# Tuning an antibody Fv against an archaeal DsrE family protein

The starting design is an antibody Fv that sits across the loops and neighbouring helices of a DsrE family protein from Archaea. All structures and binding outcomes described here come from a model, and none has been measured.

Target: MAEDVLIVLNDAPYGTEKSYNGLRLAITLQARSNSVKVFLMADSVSCGLPKQETPPGYYNIGEMLERVLAKGGRVAACGSCMKARGLTVEGLVKGIEQGSMALLSEWTEKCGKIHSF

Starting design: VH: QVQLVQSGGEVKKPGASVKVSCKASGYGSDLPGVSWVRQAPGQGLEWMGWINAEIRISKYAQKVQGRVSMTIDTHTSTANMELRSLRSDDTAVYYCAKLQYDEERGYYENSMDVWGQGTTVTVSS VL: DVVMTQSPLSLPVTLGQPASISCRSSQSLVDYRGITHLSWFQQRPGQSPRRLIYKASNRSSGVPDRFSGSGSGTDFTLKISRVEAEDVGVYYCMQADKYPVTFGGGTKVEIK

Predicted complex (target, then binder):
């Protein structure tokens, strides 16, 4: 039976490997036919910025988010967290939704498994 | 020690496609990532692209973008590179090379620590 | 594209003597973490390339200690402290800091 899995990210990309590991889990779960929802909180809202560049062979958080979306996952970024950082959902990778505590609560109630990074 | 064993050489006509395989064998033979590099006769090395099956992301060199596909089957530890719409200047030896695992950081780097023996692809009328 | 320029193109050497190969990149190969994405490869006649050095100065497992890499930023050097007959071949530097990955033109090492 496929699971509906919520992954919450908190850390900025590239400062630690936490956001990388959360997205790696998301991608791996999708490969196993699970439904994935990713919620970007706090500093992790910057994971959604476009045009990220990393050395060849090194992971790229923006590309990993695009991969999650391309495979039917949902990604939302905390609206107040973005506003505090001067970001808008329109300035993020296409397909990322504006999120709220209400949305996070809904996803928390409806998803069978929850991981926070 | 991991070894990369590639498929045999091929002769193709212009406009055809070729698929080169690269199989990891030996102790610790997982193959979650490879680069593909080619070498035209008497020439240097040219990077074609890489794939990381763990994060399911690939990147191709602009010169072959649109004509190349790279896949990895993690169950069989086999990478495949397909080059379509072949031209005579695609004649080369094609190499696969393994991405190196960074144990400290938990991800792969593109430093090509182990190479296959090479696959000669000849494109001629 | 990052251009990798090797010199010399041909390097005749005497057995037992040192050899030095230069590689210069058109851009710094140091990333935001301070990692230098420069590797050196040896291709013996009729064989596939073999990695000698990665991250500018780290010797690959099984590579003799007569091989060493140095340099930073844009200027890099591969040294062989005492050349042996088996060191004949073409040597390539490679950058993996920026897409596309690019190689130097090669340096052919031959015994005099």
């Amino acid at each position: 039976m496929a699971e509906d899995v919520l992954i919450v990210l908190n850390d900025a990309p590239y400062g630690t490997e936490k956001s990388y590991n959360g997205l790696r889990l998301a991608i791996t779960l999708q490969a196993r036919s699970n439904s994935v929802k990713v919620f970007l909180m706090a500093d992790s809202v910057s994971c959604g910025l476009p045009k990220q560049e990393t050395p060849p062979g090194y992971y790229n958080i923006g590309e990993m988010l695009e991969r999650v979306l391309a495979k039917g996952g949902r990604v939302a970024a905390c609206g107040s967290c973005m506003k505090a950082r001067g970001l808008t959902v329109e300035g993020l990778v296409k397909g990322i939704e504006q999120g709220s505590m209400a949305l996070l609560s809904e996803w928390t109630e409806k998803c069978g498994k929850i991981h926070s990074f | 020690q991991v070894q990369l064993v590639q498929s045999g050489g091929e002769v193709k006509k212009p406009g055809a496609s070729v698929k080169v395989s690269c199989k990891a064998s030996g102790y610790g033979s997982d193959l979650p990532g490879v680069s593909w590099v080619r070498q035209a006769p008497g020439q240097g090395l040219e990077w074609m692209g890489w794939i990381n099956a763990e994060i399911r992301i690939s990147k191709y060199a602009q010169k072959v973008q649109g004509r190349v596909s790279m896949t990895i089957d993690t169950h069989t530890s086999t990478a495949n590179m397909e080059l379509r719409s072949l031209r005579s200047d695609d004649t080369a030896v094609y190499y696969c090379a393994k991405l190196q695992y960074d144990e400290e950081r938990g991800y792969y780097e593109n430093s090509m620590d182990v190479w296959g023996q090479g696959t000669t692809v000849t494109v001629s009328s | 594209d990052v251009v990798m320029t090797q010199s010399p193109l041909s390097l005749p050497v005497t057995l037992g003597q040192p050899a030095s190969i230069s590689c210069r990149s058109s851009q710094s190969l140091v990333d935001y973490r301070g990692i230098t994405h420069l590797s050196w490869f040896q291709q013996r006649p009729g064989q596939s390339p073999r990695r000698l050095i990665y991250k500018a100065s780290n010797r690959s497992s099984g590579v003799p200690d007569r091989f060493s890499g140095s340099g930073s930023g844009t200027d890099f050097t591969l040294k062989i402290s005492r050349v042996e007959a088996e060191d004949v071949g073409v040597y390539y530097c490679m950058q993996a800091d920026k897409y596309p990955v690019t190689f130097g033109g090669g340096t052919k090492v031959e015994i005099k």

Binder residues carry H: for the heavy chain or L: for the light chain, and target residues have no prefix. Numbering is sequential along each chain, not by an antibody scheme.

The site centres on the target loop from T54 to Y59. L:D31 and L:H37 rest against P55, L:Y99 and L:V101 against P56, and H:W50 against G57. H:Y107 reaches among E17, Y20, Y58 and Y59, while L:Y32 meets Y14. CDR-H2 lies along the helices, with salt bridges from H:E54 to R24 and from H:K59 to E63.

Each round mutates the template, the best design so far, and is compared with it.

## Round 1

The mutations are Y to H at position H:107, E to N at H:109 and Y to F at L:32. H:Y107 contacts E17, Y20, Y58 and Y59, H:E109 grazes G57, and L:Y32 meets Y14.

The variant is predicted to bind more tightly and becomes the template. H:H107 and L:F32 keep their predecessors' partners, and H:N109 reaches Y58. The unchanged L:R33 gains a salt bridge to E17 and hydrogen bonds to Y59 and the Y14 backbone. This polar network may explain the gain, though no single mutation can be credited.

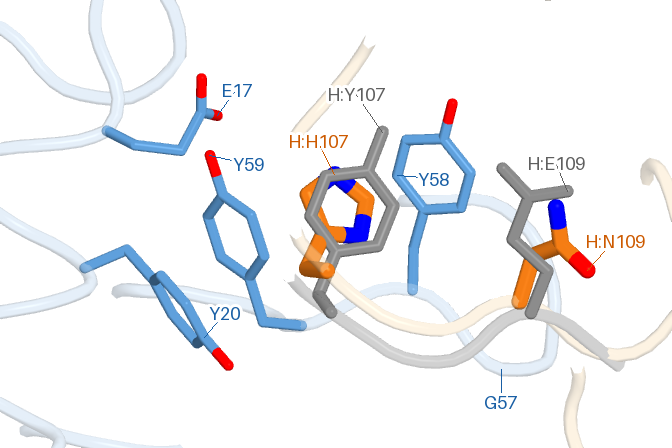
Y to H at H:107 and E to N at H:109, with old side chains gray, new ones orange, and target residues E17, Y20, G57, Y58 and Y59 blue. Each close-up shows one of several predicted models, with close polar atoms joined by dashes; only those that persist from model to model count as bonds in the text.

## Round 2

Three side chains shrink: I to V at position H:57, D to S at L:31 and F to V at L:32. H:I57 lies against E63 and M64, L:D31 against P55, and L:F32 against Y14.

By the model, this variant is far less likely to bind, and it is dropped. It cannot be placed reliably on the target, so its contacts are unknown. Trimming both sides of the interface at once may remove too much contact surface.

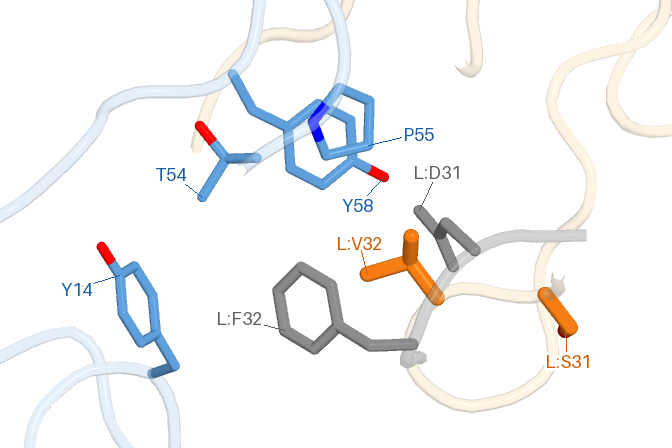
F to V at L:32 and D to S at L:31, beside Y14, T54, P55 and Y58.

## Round 3

This round makes I to F at position H:57, H to L at H:107 and F to Y at L:32. H:I57 touches E63 and M64, H:H107 sits among E17, Y20, Y58 and Y59, and L:F32 meets Y14.

The set is predicted to be harmful, so the template stands. L:Y32 still meets Y14, but H:F57 loses M64 and H:L107 loses E17 and Y58. Leucine, neither flat nor polar, may be a poor match for a carboxylate flanked by tyrosines.

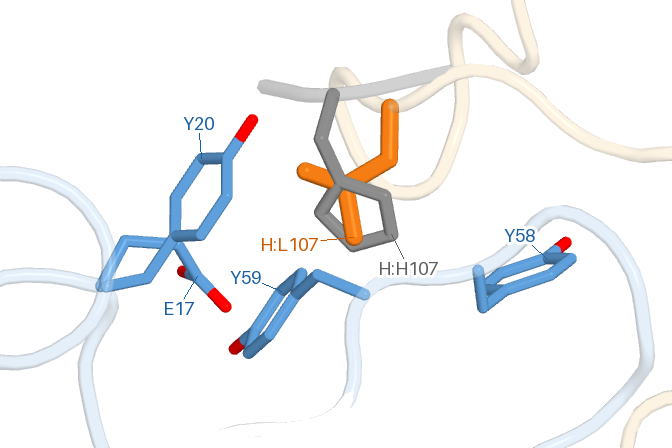
H to L at H:107, among E17, Y20, Y58 and Y59.

## Round 4

Next come E to D at position H:54, F to I at L:32 and A to F at L:96. H:E54 lies along R24 and pairs with its charge, L:F32 meets Y14, and L:A96 skims P55 and P56.

Predicted binding is weaker, and nothing is kept. The shorter H:D54 preserves the salt bridge but not the packing, L:I32 has no stable partner, and L:F96 adds little contact. Position L:32 may need a ring to lie against Y14.

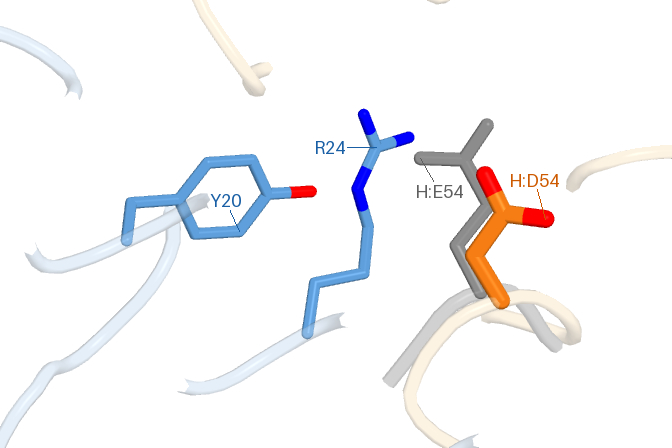
E to D at H:54, with Y20 and R24.

## Round 5

The mutations are I to Y at position H:55, R to W at H:56 and R to H at L:33. H:I55 touches Y59 and M64, and H:R56 touches I27, A31 and the similarly charged R67. L:R33 bonds to E17, Y59 and the Y14 backbone.

The combination is predicted to be harmless but no improvement, so it is not adopted. H:Y55 adds I27 and a hydrogen bond to the Y59 backbone, and H:W56 removes the charge repulsion, but L:H33 keeps only the Y14 bond. Gains and losses may cancel.

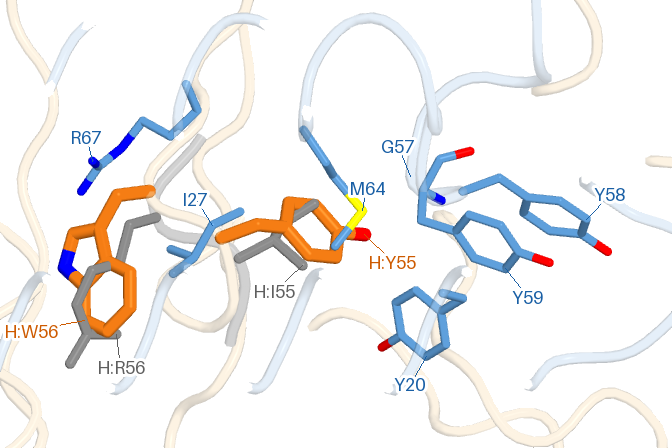
I to Y at H:55 and R to W at H:56, with target residues including I27, Y59, M64 and R67.

## Round 6

CDR-H3 receives R to H at position H:105 and N to M at H:110. H:R105 only brushes E17, and H:N110 rests on P56.

The pair is predicted to be advantageous and enters the template. H:H105 has no lasting contact, H:M110 stays on P56, and H:H107 gains a hydrogen bond to E17. H:R56 also ceases to crowd the charge of R67. Nonpolar methionine plausibly suits the proline ring better than an amide does, although its effect is not isolated.

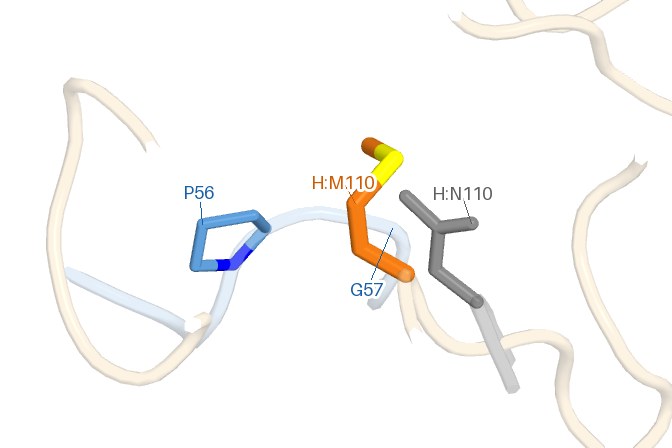
N to M at H:110, next to P56 and G57.

## Round 7

This round combines K to L at position H:59, L to D at H:99 and K to R at L:98. H:K59 forms the salt bridge with E63, while H:L99 grazes G57 and L:K98 grazes P56.

The mutations are predicted to be severely damaging and are discarded. H:L59 trades the salt bridge for contact with P56, H:D99 has no steady partner, and L:R98 remains peripheral. Likely causes are the lost charge pair, a carboxylate in place of a hydrophobic residue at the base of CDR-H3, or both.

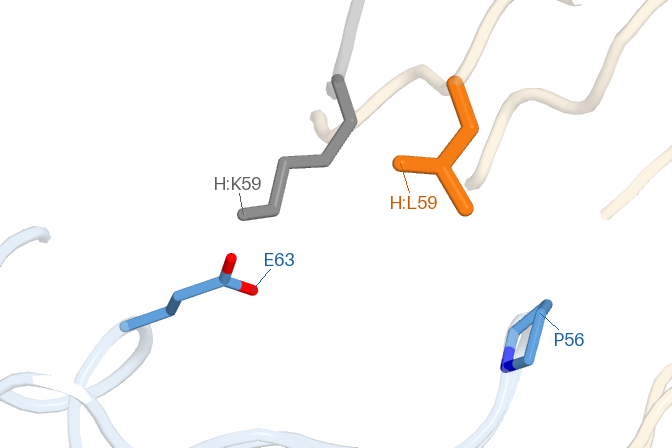
K to L at H:59, with P56 and E63.

## Round 8

The mutations are N to L at position H:109 and H to F at L:37. H:N109 lightly touches P56 and G57, and L:H37 lies against P55.

The variant is predicted to bind more weakly, leaving the template unchanged. H:L109 finds no stable contact and L:F37 stays on P55, while L:F32 loses Y14. The new ring may disturb the arrangement of CDR-L1.

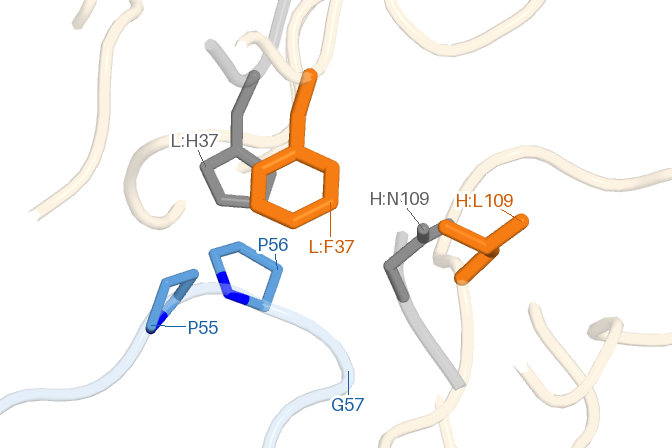
H to F at L:37 and N to L at H:109, around P55, P56 and G57.

## Round 9

N to L at position H:109 is now paired with K to R at L:98. Both original residues skim P56, and H:N109 also skims G57.

The pair is predicted to be tolerated, with no clear gain, and the template stays. H:L109 again lacks a steady partner and L:R98 remains marginal. H:H107 loses its hydrogen bond to E17, which suggests that this bond is dispensable.

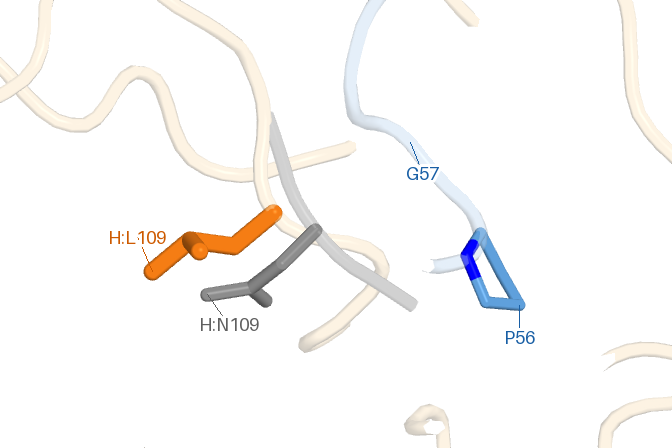
N to L at H:109, near P56 and G57.

## Round 10

This round joins N to L at position H:109, H to F at L:37 and K to R at L:98. In the template, L:H37 rests on P55, and the other two lie at the fringe of P56.

The result is less likely to bind, by the model, and is set aside. L:F37 reaches both P55 and Y58, but L:F32 again loses Y14. Only L:F37 distinguishes this variant from round 9, so phenylalanine appears costly in these surroundings.

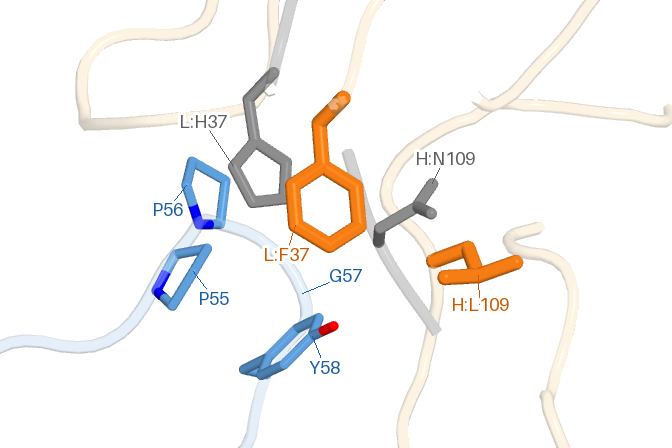
H to F at L:37 and N to L at H:109, with P55, P56, G57 and Y58.

## Round 11

The mutations are Y to F at position H:108 and A to L at L:96. H:Y108 makes glancing contact with G57 and Y58, as L:A96 does with P55 and P56.

Together they are predicted to be harmful, and neither is kept. H:F108 remains marginal and L:L96 presses on P56, while H:E54 loses its packing against R24 and H:I57 leaves R67. Extra bulk beside the central loop may shift the Fv on the helices, though the missing hydroxyl could also matter.

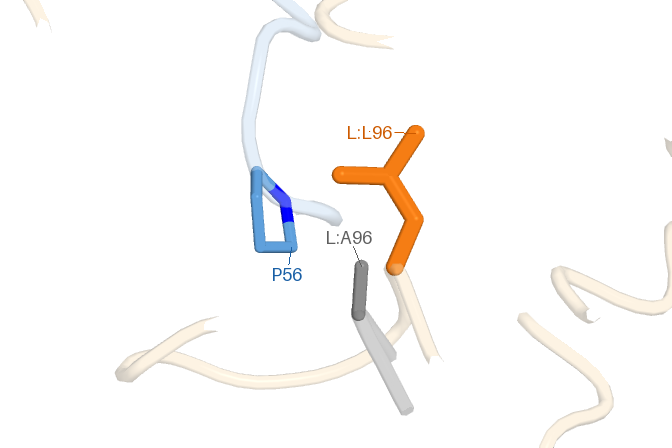
A to L at L:96, beside P56.

## Round 12

Next are P to L at position H:32, H to Q at H:107 and D to L at L:97. H:P32 has no regular contact, and L:D97 brushes P55 and P56. H:H107 hydrogen-bonds to E17 and nestles against Y20, Y58 and Y59.

The model predicts weaker binding, and the template holds. Neither leucine adds contact. H:Q107 bonds to the P56 backbone and touches G57 and Y58, abandoning E17, Y20 and Y59. As in round 3, a ring seems to fill this site better.

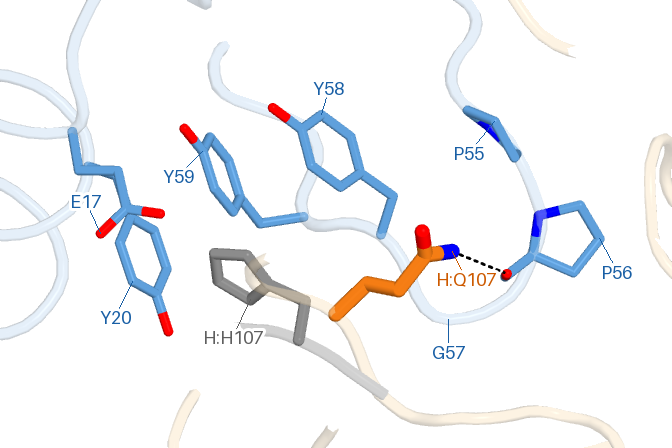
H to Q at H:107, with E17, Y20 and the loop from P55 to Y59.

## Round 13

The mutations are G to A at position H:33, D to G at L:31 and H to F at L:37. H:G33 has no steady target partner, while L:D31 and L:H37 both rest on P55.

This set is predicted to be helpful and forms the new template. L:F37 spans P55 and Y58, and neither H:A33 nor L:G31 holds a contact. The contrast with rounds 8 and 10 suggests that context matters. Glycine may give CDR-L1 the freedom to accommodate phenylalanine, though an indirect effect of H:A33 is also possible.

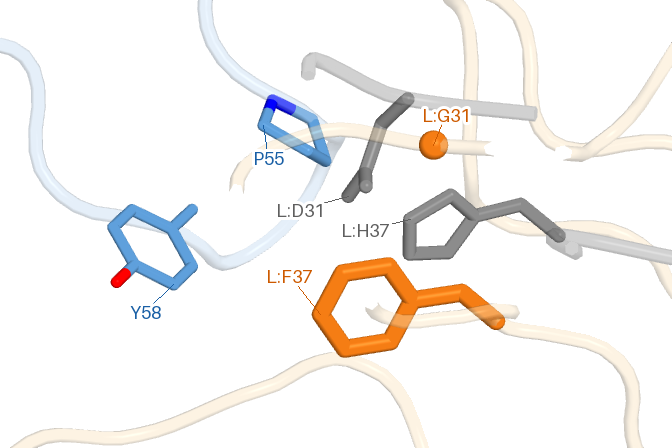
H to F at L:37 and D to G at L:31, beside P55 and Y58.

## Round 14

This round makes I to M at position H:55, R to Y at L:33 and K to Y at L:98. H:I55 contacts R24, Y59 and M64, and L:K98 grazes P56. L:R33 pairs with E17 and hydrogen-bonds to Y58 and the Y14 backbone.

The variant is predicted to bind much more weakly and is dropped. H:M55 loses Y59, L:Y33 keeps only the Y14 bond, and L:Y98 stays marginal. Losing arginine's network probably contributes, but round 5 absorbs a similar loss, so the accompanying mutations seem to matter too.

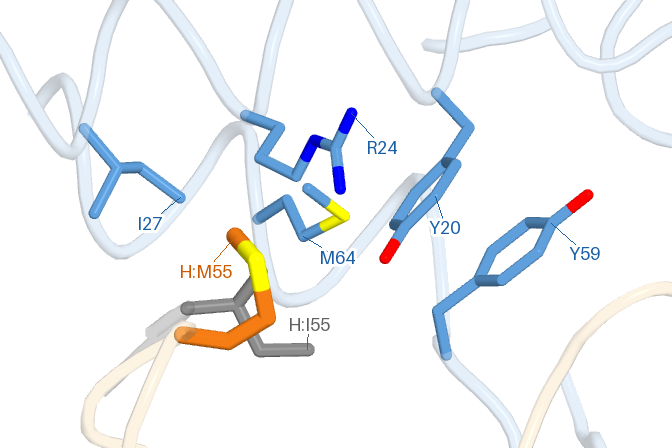
I to M at H:55, among Y20, R24, I27, Y59 and M64.

## Round 15

The mutations are P to Y at position H:32 and N to L at H:109. H:P32 has no consistent contact, and H:N109 just reaches G57.

By the model, the variant is more likely to bind, and both mutations are carried forward. H:Y32 finds no steady partner, but H:L109 now lies against Y58. H:H105 meets E17, and the H:G106 backbone hydrogen-bonds to Y20. Leucine lacks this contact in rounds 8 to 10, so the altered surroundings may let it reach the tyrosine ring and settle CDR-H3.

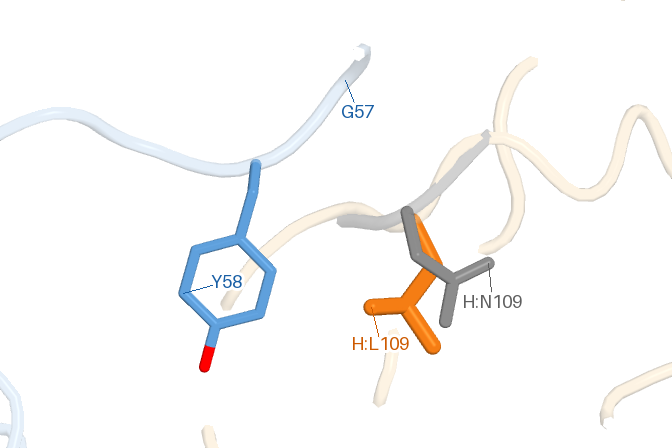
N to L at H:109, with G57 and Y58.

## Round 16

This round combines Y to F at position H:108, D to Q at L:97 and K to T at L:98. All three original residues merely skim the stretch from P55 to Y58.

The combination is predicted to be highly damaging, and the template is retained. The replacements make the same faint contacts, so those do not explain the drop. Elsewhere, H:L99 loses G57, H:H105 loses E17 and H:G106 loses Y20, hinting at an indirect change in the shape of CDR-H3.

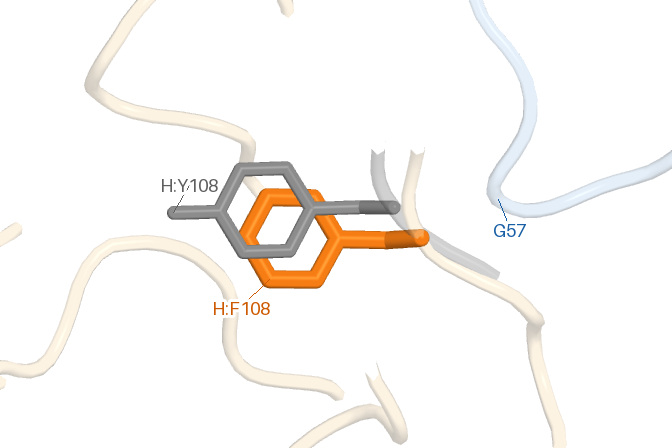
Y to F at H:108, near G57.

## The resulting design

The best design is the template from round 15, which is predicted to bind far more tightly than the start and has a confidently modelled interface. Its new residues are H:Y32, H:A33, H:H105, H:H107, H:L109, H:M110, L:G31, L:F32 and L:F37.

Final design: VH: QVQLVQSGGEVKKPGASVKVSCKASGYGSDLYAVSWVRQAPGQGLEWMGWINAEIRISKYAQKVQGRVSMTIDTHTSTANMELRSLRSDDTAVYYCAKLQYDEEHGHYLMSMDVWGQGTTVTVSS VL: DVVMTQSPLSLPVTLGQPASISCRSSQSLVGFRGITFLSWFQQRPGQSPRRLIYKASNRSSGVPDRFSGSGSGTDFTLKISRVEAEDVGVYYCMQADKYPVTFGGGTKVEIK

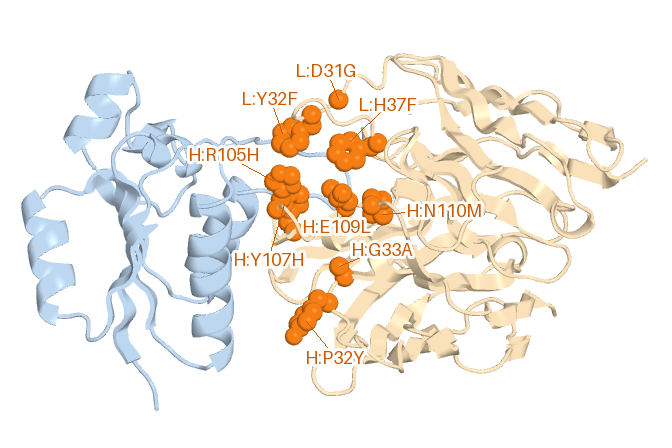
The whole final complex, with the target pale blue, the binder pale orange and side chains that differ from the start as orange spheres.

## What this target wants from a binder

The predictions favor a nonpolar cradle for the central loop: L:F37 on P55 and Y58, L:Y99, L:V101 and H:M110 on P56, H:W50 and H:L99 on G57, and H:L109 on Y58. They also favor rings at H:107 and L:32, with histidine between E17 and the tyrosines and phenylalanine against Y14. L:F37 and H:L109 are conditional choices, appearing in improved designs only alongside L:G31 and H:A33.

Around this core, the favored designs match charges, pairing H:E54 with R24, H:K59 with E63 and L:R33 with E17, while H:I55 supplies hydrophobic contact with Y59 and M64.

The model disfavors variants that remove the ring at H:107 or L:32, enlarge L:A96, or replace H:K59 and H:L99 together. Both variants with phenylalanine at H:108 also fare worse, although that position hardly touches the target. Because these mutations come in groups, each warning applies most firmly to the combinations tried.